# Minibinder variants against a Hydra ribonuclease P subunit

The target is ribonuclease P protein subunit p14-like from Hydra vulgaris.

Target sequence: MGKKKNVDNSITLLVHLELEDATQLTQFEYECAILSALESLHGQIGSAINFDIESYDQSFAKLTLNKSDMIKFWSALSLYGYYEGKRCAFRVAYDCQKINH

Starting minibinder: QAFFDIEEILYKIFGYSKNEVKKIEKYLKIEEYEVNSADDAINIHEQLFEKYEYKSKQIYIDISLEDGKYKIFFVAILKQ

Predicted starting complex, target first:
Amino acid sequence: MGKKKNVDNSITLLVHLELEDATQLTQFEYECAILSALESLHGQIGSAINFDIESYDQSFAKLTLNKSDMIKFWSALSLYGYYEGKRCAFRVAYDCQKINH
Amino acid sequence: QAFFDIEEILYKIFGYSKNEVKKIEKYLKIEEYEVNSADDAINIHEQLFEKYEYKSKQIYIDISLEDGKYKIFFVAILKQ
């Protein structure tokens, strides 16, 4: 009675946000910055991408989303350059060995 | 410069210590690209992830826009 296929359609990214003045955002502000980045590059299609914040600490987060959305998500964050008038940079990484076990 | 970003990526983003960096240096892969459009940059991003996803322990990709050019910076730690 086991599944033939475990869910492999999700991916977890490590996402760090750096601001020019080293301001630390609340989790809510961090999520707003992500939504702004997605809309900025992809419009409503980007802002409709679902993601979960698995953990958040000092502008580092683990974000889980559908793997089919990963390229749009990752590219939008990378290209996002300003948050509320300040220079910012999302730094995105993927740990290939931490697949569900 | 790209090398400044390497130490930050290894220590801060990937989380290696100095001793651990010595062990993984020979598995370090760095690629850089410059293209003229966002669509080309996104395509390179997809190609790099496809090529390296199952060969790597960790992947970092940055896409930036500077002076009308899209620059892609890729760093991975390859599996042994």

All structures here, and every call on whether a mutation helps, harms or preserves binding, come from computation rather than measurement.

## 1. Positions 8 and 65

The mutations are E to D at position 8 and L to I at position 65. The binder's E8, in helix 1, sits near the like-charged target E18, while L65, in strand 2, grazes target L79.

On a quick pass, the pair seems to hurt predicted binding and is dropped. D8 forms a salt bridge with target R91, and I65 rests against L79. D8 remains near E18, but the contacts do not explain the decline.

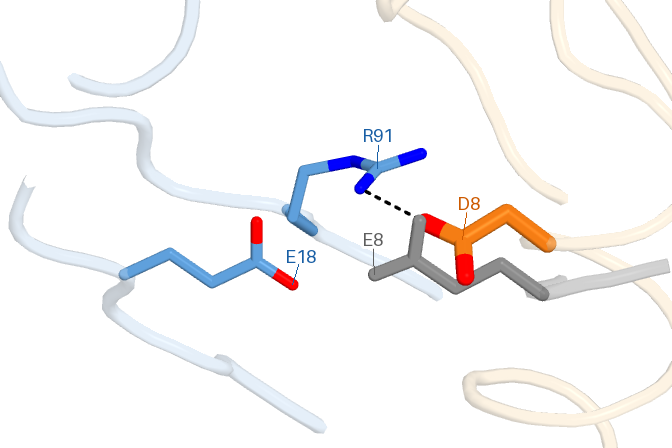
E to D at position 8 with target E18 and R91; in close-ups, old side chains are gray, new ones orange and target residues blue. Only one of the repeated predictions is pictured each time, with dashes for its possible hydrogen bonds; the text goes by what most predictions agree on, which may be fewer bonds.

## 2. Position 14

F to Y at position 14 alters a helix 1 ring that lies against target A93.

The thing to know is that this greatly weakens the modelled interaction, so F stays. Y14 keeps A93, reaches target L14 and hydrogen-bonds to the target backbone at Y94. Shielding a hydroxyl from water may cost more than that bond repays.

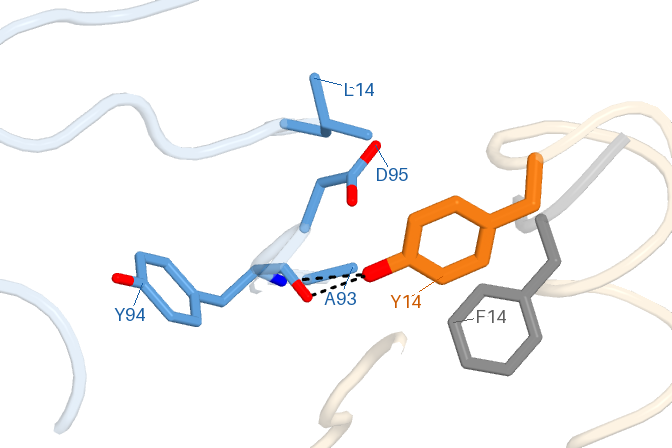
F to Y at position 14, with target L14, A93, Y94 and D95.

## 3. Positions 8, 13 and 49

This variant combines E to Q at position 8, I to F at position 13 and F to G at position 49. E8 neighbors target E18, and I13 touches target F60 and R91. F49, in helix 3, nestles among target I11, M70, W74 and Y94.

The variant is predicted to be far less able to bind and is discarded. F13 spreads onto target L14, H16 and A93, but Q8 and G49 make no lasting contact. Glycine vacates a hydrophobic pocket and tends to destabilize helices, making it the likeliest, though unisolated, cause.

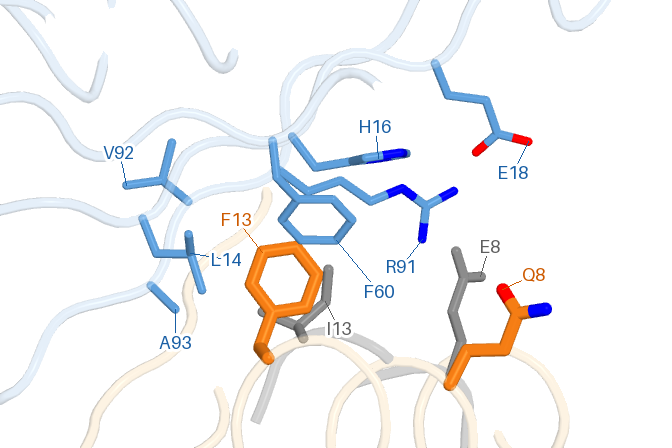
I to F at position 13 and E to Q at position 8, with target H16, E18, F60 and R91.

## 4. Position 70

The mutation is Y to M at position 70, in strand 3, where the tyrosine leans on target L79.

The prediction: a much worse binder, so Y stays. M70 still touches L79, although the binder's I13 loses target R91. A rigid ring may support this edge better than a flexible chain, but the contacts give no clear answer.

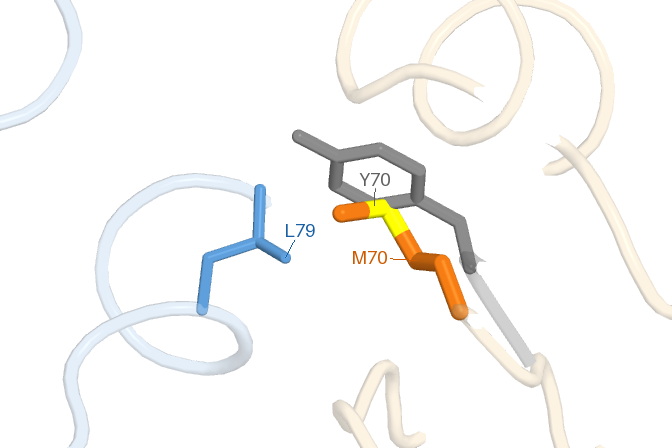
Y to M at position 70, with target L79.

## 5. Positions 53 and 59

The changes are E to V at position 53 and I to F at position 59. E53, in helix 3, forms a salt bridge with target K67. I59, in strand 2, pairs its backbone with target Y94 and touches target C96.

Here is what the pair does: it lowers predicted affinity, and is not kept. V53 trades the salt bridge for contact with Y94. F59 retains the backbone pairing but meets target W74 and Y94 instead of C96. The binder's I42 loses target S75, so the larger ring may be nudging helix 3.

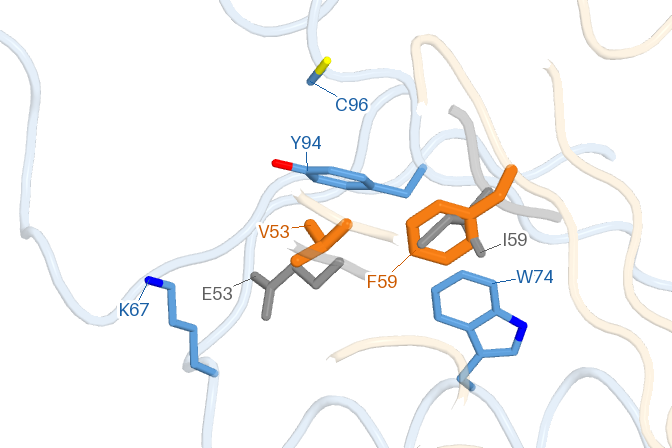
I to F at position 59 and E to V at position 53, with target K67, W74, Y94 and C96.

## 6. Positions 56, 59 and 60

This variant has S to D at position 56, I to V at position 59 and Y to L at position 60. S56, in a loop, skims target C96, which I59 also touches. Y60, in strand 2, lies against target R91 and hydrogen-bonds to it.

The binder bearing these is computed to perform like the best design so far, still the starting one, which stays. D56 remains peripheral, V59 keeps its backbone bond to target Y94 but loses C96, and L60 shifts to target A93. Smaller hydrophobic residues appear tolerable here.

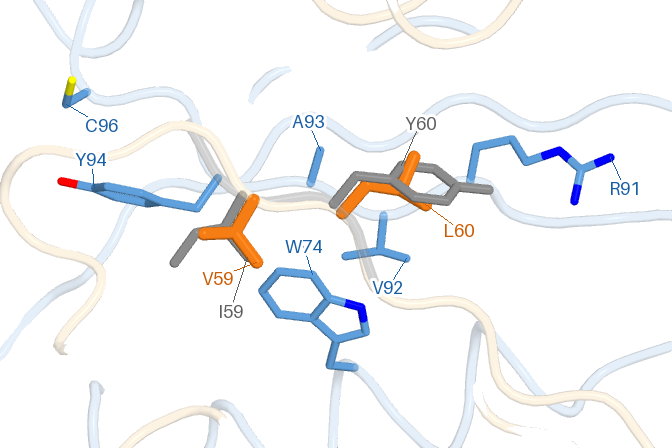
I to V at position 59 and Y to L at position 60, with target R91, A93, Y94 and C96.

## 7. Positions 4 and 65

The mutations are F to L at position 4 and L to Y at position 65. F4, in the N-terminal loop, has no consistent target contact, and L65 only brushes target L79.

At first look, the pair seems to help predicted binding, and this becomes the best design so far. Y65 stays marginal, while L4 settles against target R91. That arginine also gains a backbone hydrogen bond from binder A2 and a salt bridge from D62, while losing its hydrogen bond to Y60. Enclosing R91 plausibly helps, though neither mutation is tested alone.

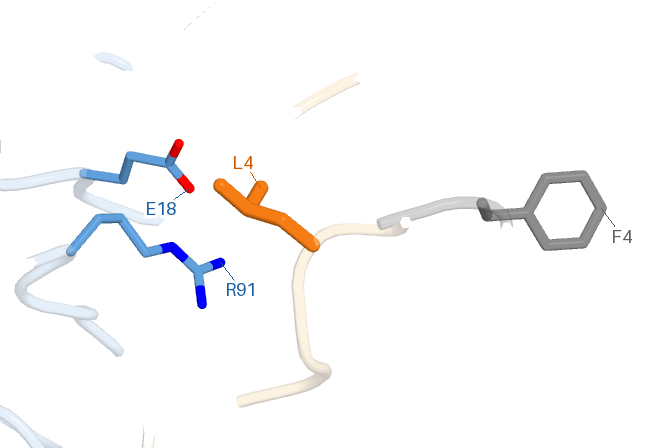
F to L at position 4, with target E18 and R91 and the old binder laid onto the new pose.

## 8. Position 63

I to N at position 63 replaces a strand 2 residue resting on S75, S78 and L79 of a target helix.

The main point is a sharply weaker predicted interaction, so I stays. N63 hydrogen-bonds to the S78 backbone but loses S75, and binder H45 loses target I71 and W74. A polar amide probably suits this sheltered spot poorly.

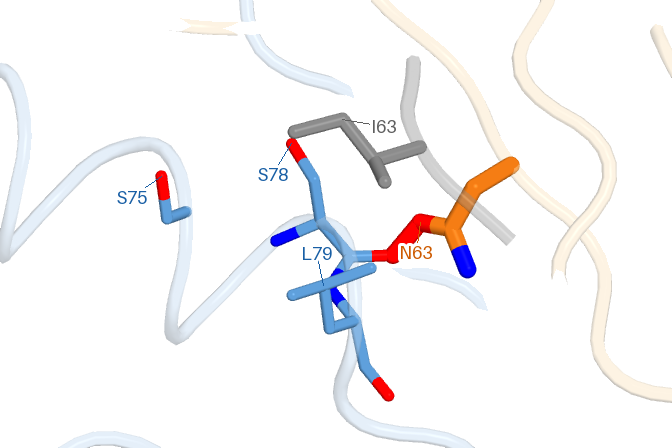
I to N at position 63, with target S75, S78 and L79.

## 9. Positions 3, 57 and 60

The changes are F to Q at position 3, K to R at position 57 and Y to N at position 60. F3 grazes target R91. K57 pairs its backbone with target C96 and touches Q97, while Y60 covers target R91 and V92.

This variant is expected to bind far less well and is set aside. Q3 loses touch, R57 keeps only the backbone bond, and N60 hydrogen-bonds to the V92 backbone. Binder A2 and L4 also release R91. Uncovering that arginine may explain the result, but no single mutation can be blamed.

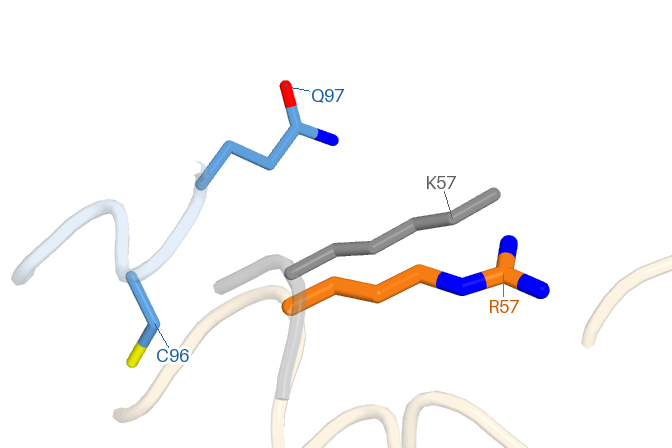
K to R at position 57, with target C96 and Q97.

## 10. Positions 49, 57 and 59

This variant combines F to L at position 49, K to R at position 57 and I to F at position 59. F49 fills the pocket of target I11, M70, W74 and Y94. K57 and I59 pair with the target backbone at C96 and Y94, respectively.

The computed verdict: a much worse binder, not carried forward. Both backbone pairings survive and F59 reaches W74, but L49 touches only target M70 and I71. As with glycine, an underfilled pocket is plausible, though the other mutations also appear in earlier declines.

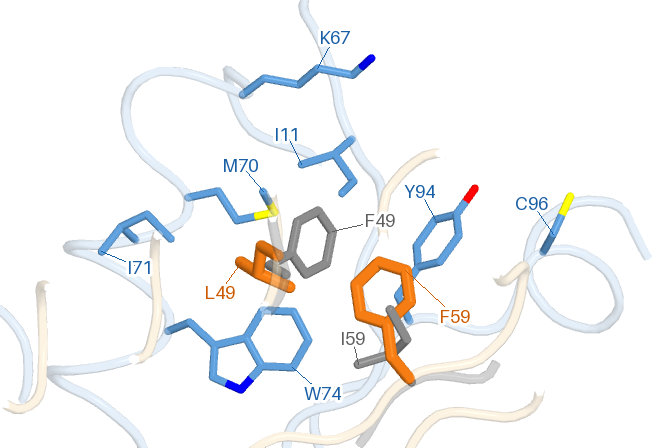
F to L at position 49 and I to F at position 59, with target I11, M70, I71, W74 and Y94.

## 11. Position 1

Q to Y at position 1 changes the binder's N-terminal residue, which hovers near target R87, C88 and A89.

In the model, this lowers affinity, so Q stays. Y1 makes only glancing contact with target E20 and R87. The large ring seems to find no seat, though that hardly explains the decline.

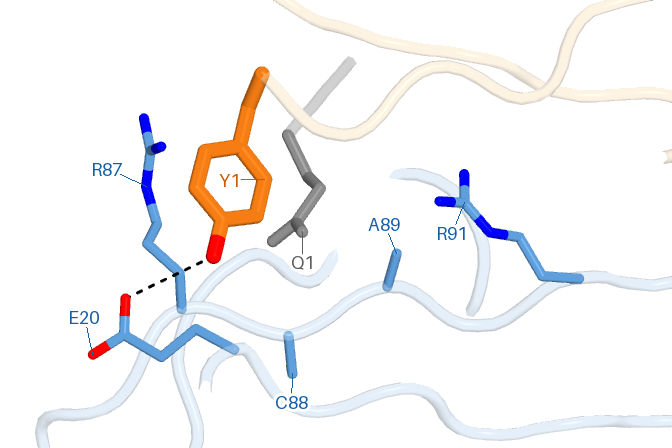
Q to Y at position 1, with target E20, R87, C88, A89 and R91.

## 12. Positions 1 and 46

The mutations are Q to N at position 1 and E to D at position 46. Q1 skims target R87 through A89, and E46, in helix 3, touches target I71.

The resulting binder is predicted to match the best design so far, which is retained. N1 hydrogen-bonds to R87, and D46 still reaches I71. Both shortenings preserve the original chemistry, which likely explains the tolerance.

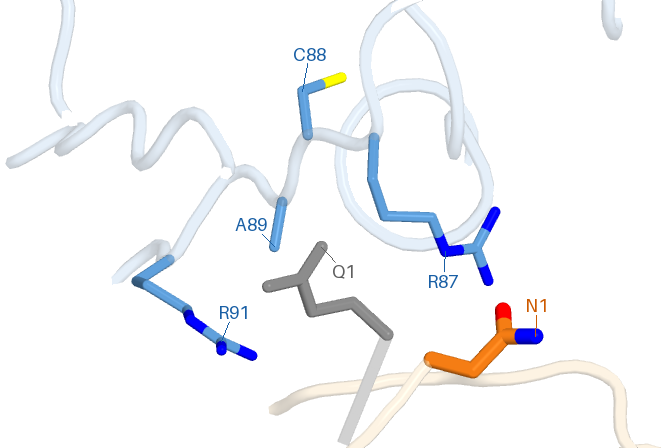
Q to N at position 1, with target R87, C88, A89 and R91.

## 13. Position 1

Q to H at position 1 again replaces the glutamine loosely adjoining target R87 through A89.

On a quick pass, it looks neutral for predicted binding and is not adopted here. H1 lies against A89, but a small contact at a mobile terminus probably contributes little.

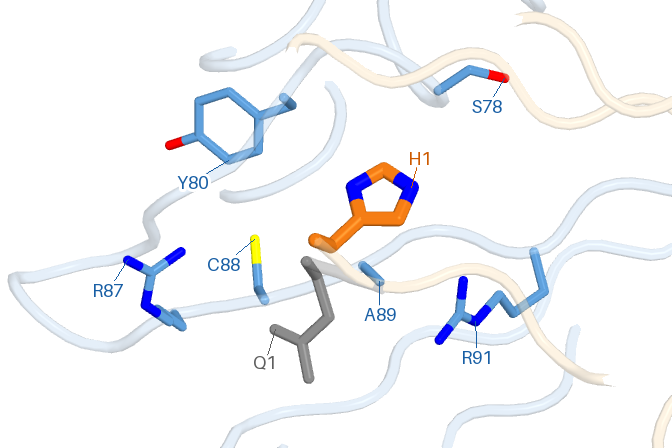
Q to H at position 1, with target R87, C88, A89 and R91.

## 14. Positions 3, 53 and 65

The changes are F to H at position 3, E to L at position 53 and Y to W at position 65. F3 and Y65 lightly brush target R91 and L79, respectively, while E53 bridges to target K67.

The thing to know is that the modelled interaction is essentially unchanged, so none is kept. H3 and W65 remain marginal. L53 gives up the salt bridge and meets target I11 and Y94, suggesting that hydrophobic contact can substitute for it.

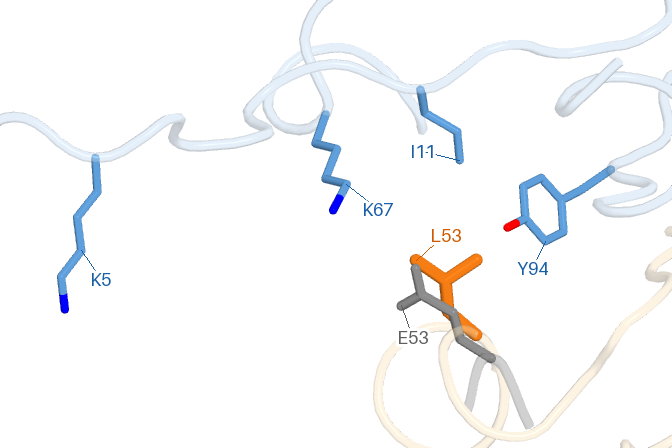
E to L at position 53, with target K5, I11, K67 and Y94.

## 15. Position 59

I to T at position 59 replaces the residue that pairs with target Y94 and touches target C96.

The variant is expected to be much less able to bind, so I stays. T59 keeps the backbone bond but loses C96, and binder F49 loses target W74. The similarly shaped valine also lost C96 in a neutral variant, so the likelier problem is a hydroxyl beside the hydrophobic pocket.

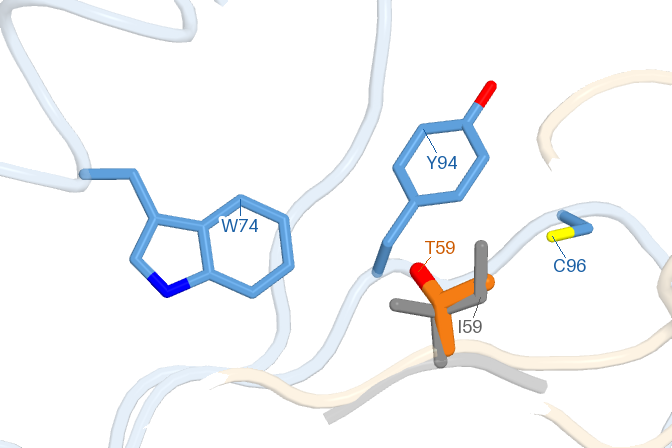
I to T at position 59, with target W74, Y94 and C96.

## 16. Positions 1, 45 and 47

This variant has Q to H at position 1, H to L at position 45 and Q to E at position 47. Q1 skims target R87 through A89. In helix 3, H45 touches target I71 and W74, while Q47 has no persistent target contact.

The prediction: a better binder, and now the best design so far. H1 meets A89, E47 stays out of contact, and L45 covers target I71, W74 and S75. Since H1 alone was neutral, leucine's fit to this largely nonpolar surface is the likeliest reason, although E47 may contribute.

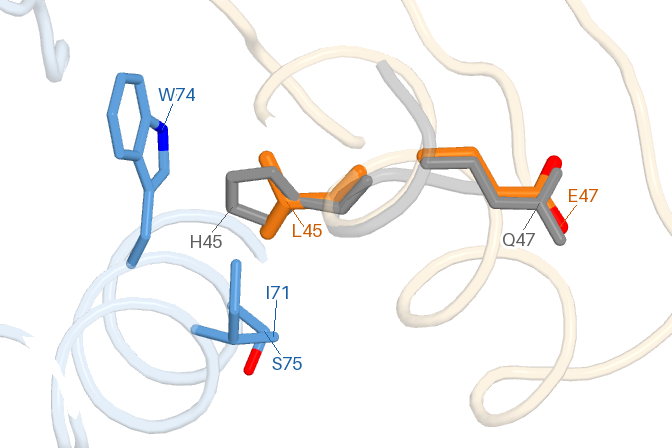
H to L at position 45 and Q to E at position 47, with target I71, W74 and S75.

## 17. Position 61

The mutation is I to Y at position 61. This strand 2 residue lies against target W74 and hydrogen-bonds to it through the backbone.

Its effect is a steep drop in predicted affinity, so I stays. Y61 preserves both interactions and adds backbone pairing with target V92, but binder F49 loses target I11 and reaches K67. The bulky ring may be crowding the pocket.

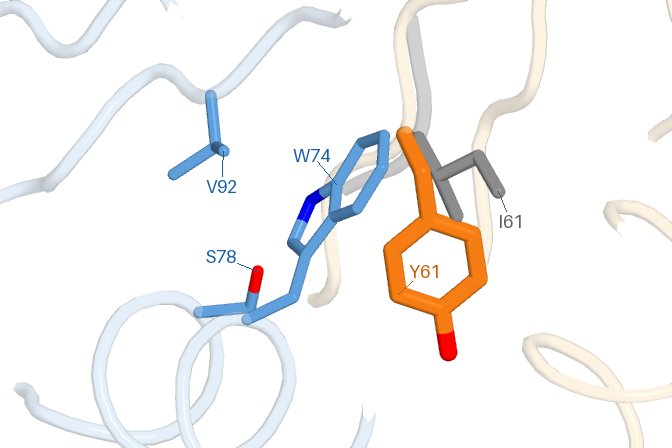
I to Y at position 61, with target W74, S78 and V92.

## 18. Positions 2 and 54

The changes are A to D at position 2 and Y to Q at position 54. A2's backbone hydrogen-bonds to target R91, and Y54, in helix 3, hydrogen-bonds to target K67.

The binder bearing both is computed to perform like the best design so far, which stays. D2 keeps the backbone bond, which needs no particular side chain. Q54 loses K67, so that bond seems dispensable.

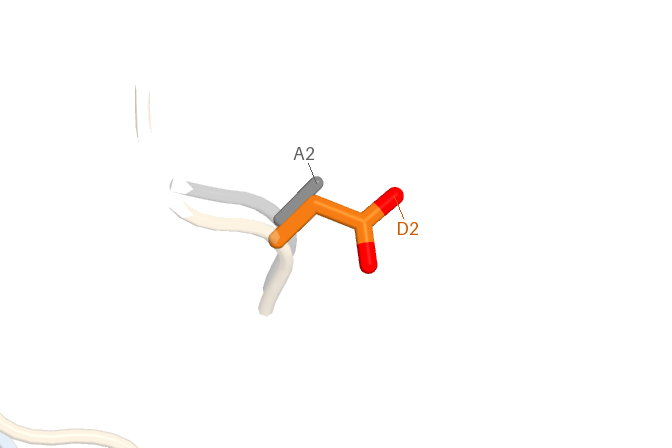
A to D at position 2, with no target residue close enough to be drawn.

## 19. Position 58

Q to P at position 58 alters a strand 2 residue that touches target D95.

At first look, it helps predicted binding, and the proline is kept. P58 rests on target C96, as binder F14 now does, while K57 loses its backbone pairing there. Proline may stiffen the strand's start in a shape that suits this target loop.

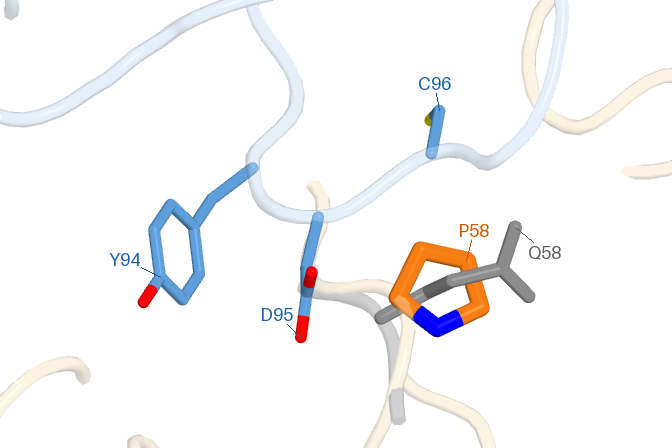
Q to P at position 58, with target Y94, D95 and C96.

## Final design

The overall best is variant 19, predicted to bind far better than the start and with a confidently modelled interface. It carries H1, L4, L45, E47, P58 and Y65.

Final sequence: HAFLDIEEILYKIFGYSKNEVKKIEKYLKIEEYEVNSADDAINILEELFEKYEYKSKPIYIDISYEDGKYKIFFVAILKQ

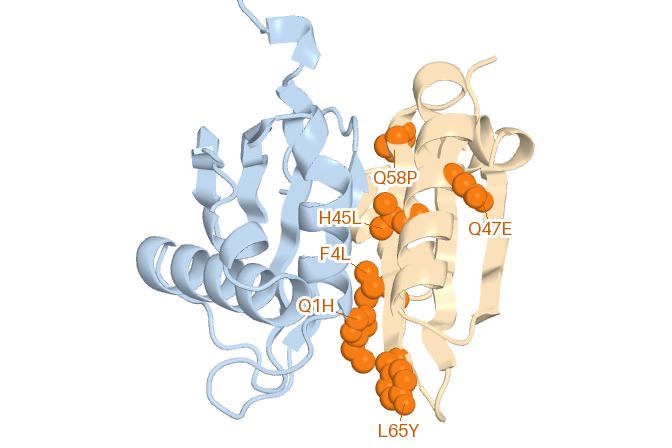
The final complex, with the target pale blue, the binder pale orange and side chains that differ from the start as orange spheres.

## What this target wants

The predictions favor a closely fitted hydrophobic patch around target W74. Binder F49 fills the pocket of target I11, M70, W74 and Y94, supported by L45, I59 and I61. I63 and Y70 extend the patch to target L79. Variants that shrink F49, enlarge position 59 or 61, put polar residues at 59 or 63, or swap Y70 for methionine all fare worse.

They also favor backbone pairing between binder position 59 and target Y94, with proline at 58 and phenylalanine rather than tyrosine at 14. Around target R91, the favored arrangement combines nonpolar contact from binder L4, I13 and Y60 with A2's backbone and the acidic D62.

Binder positions 2, 3, 46, 53, 54, 56 and 65 each tolerate some substitution, and position 1 accepts H or N but not Y. Above all, the predictions argue against gaining a hydrogen bond at the expense of hydrophobic fit, as happens with Y14, Y61 and N63.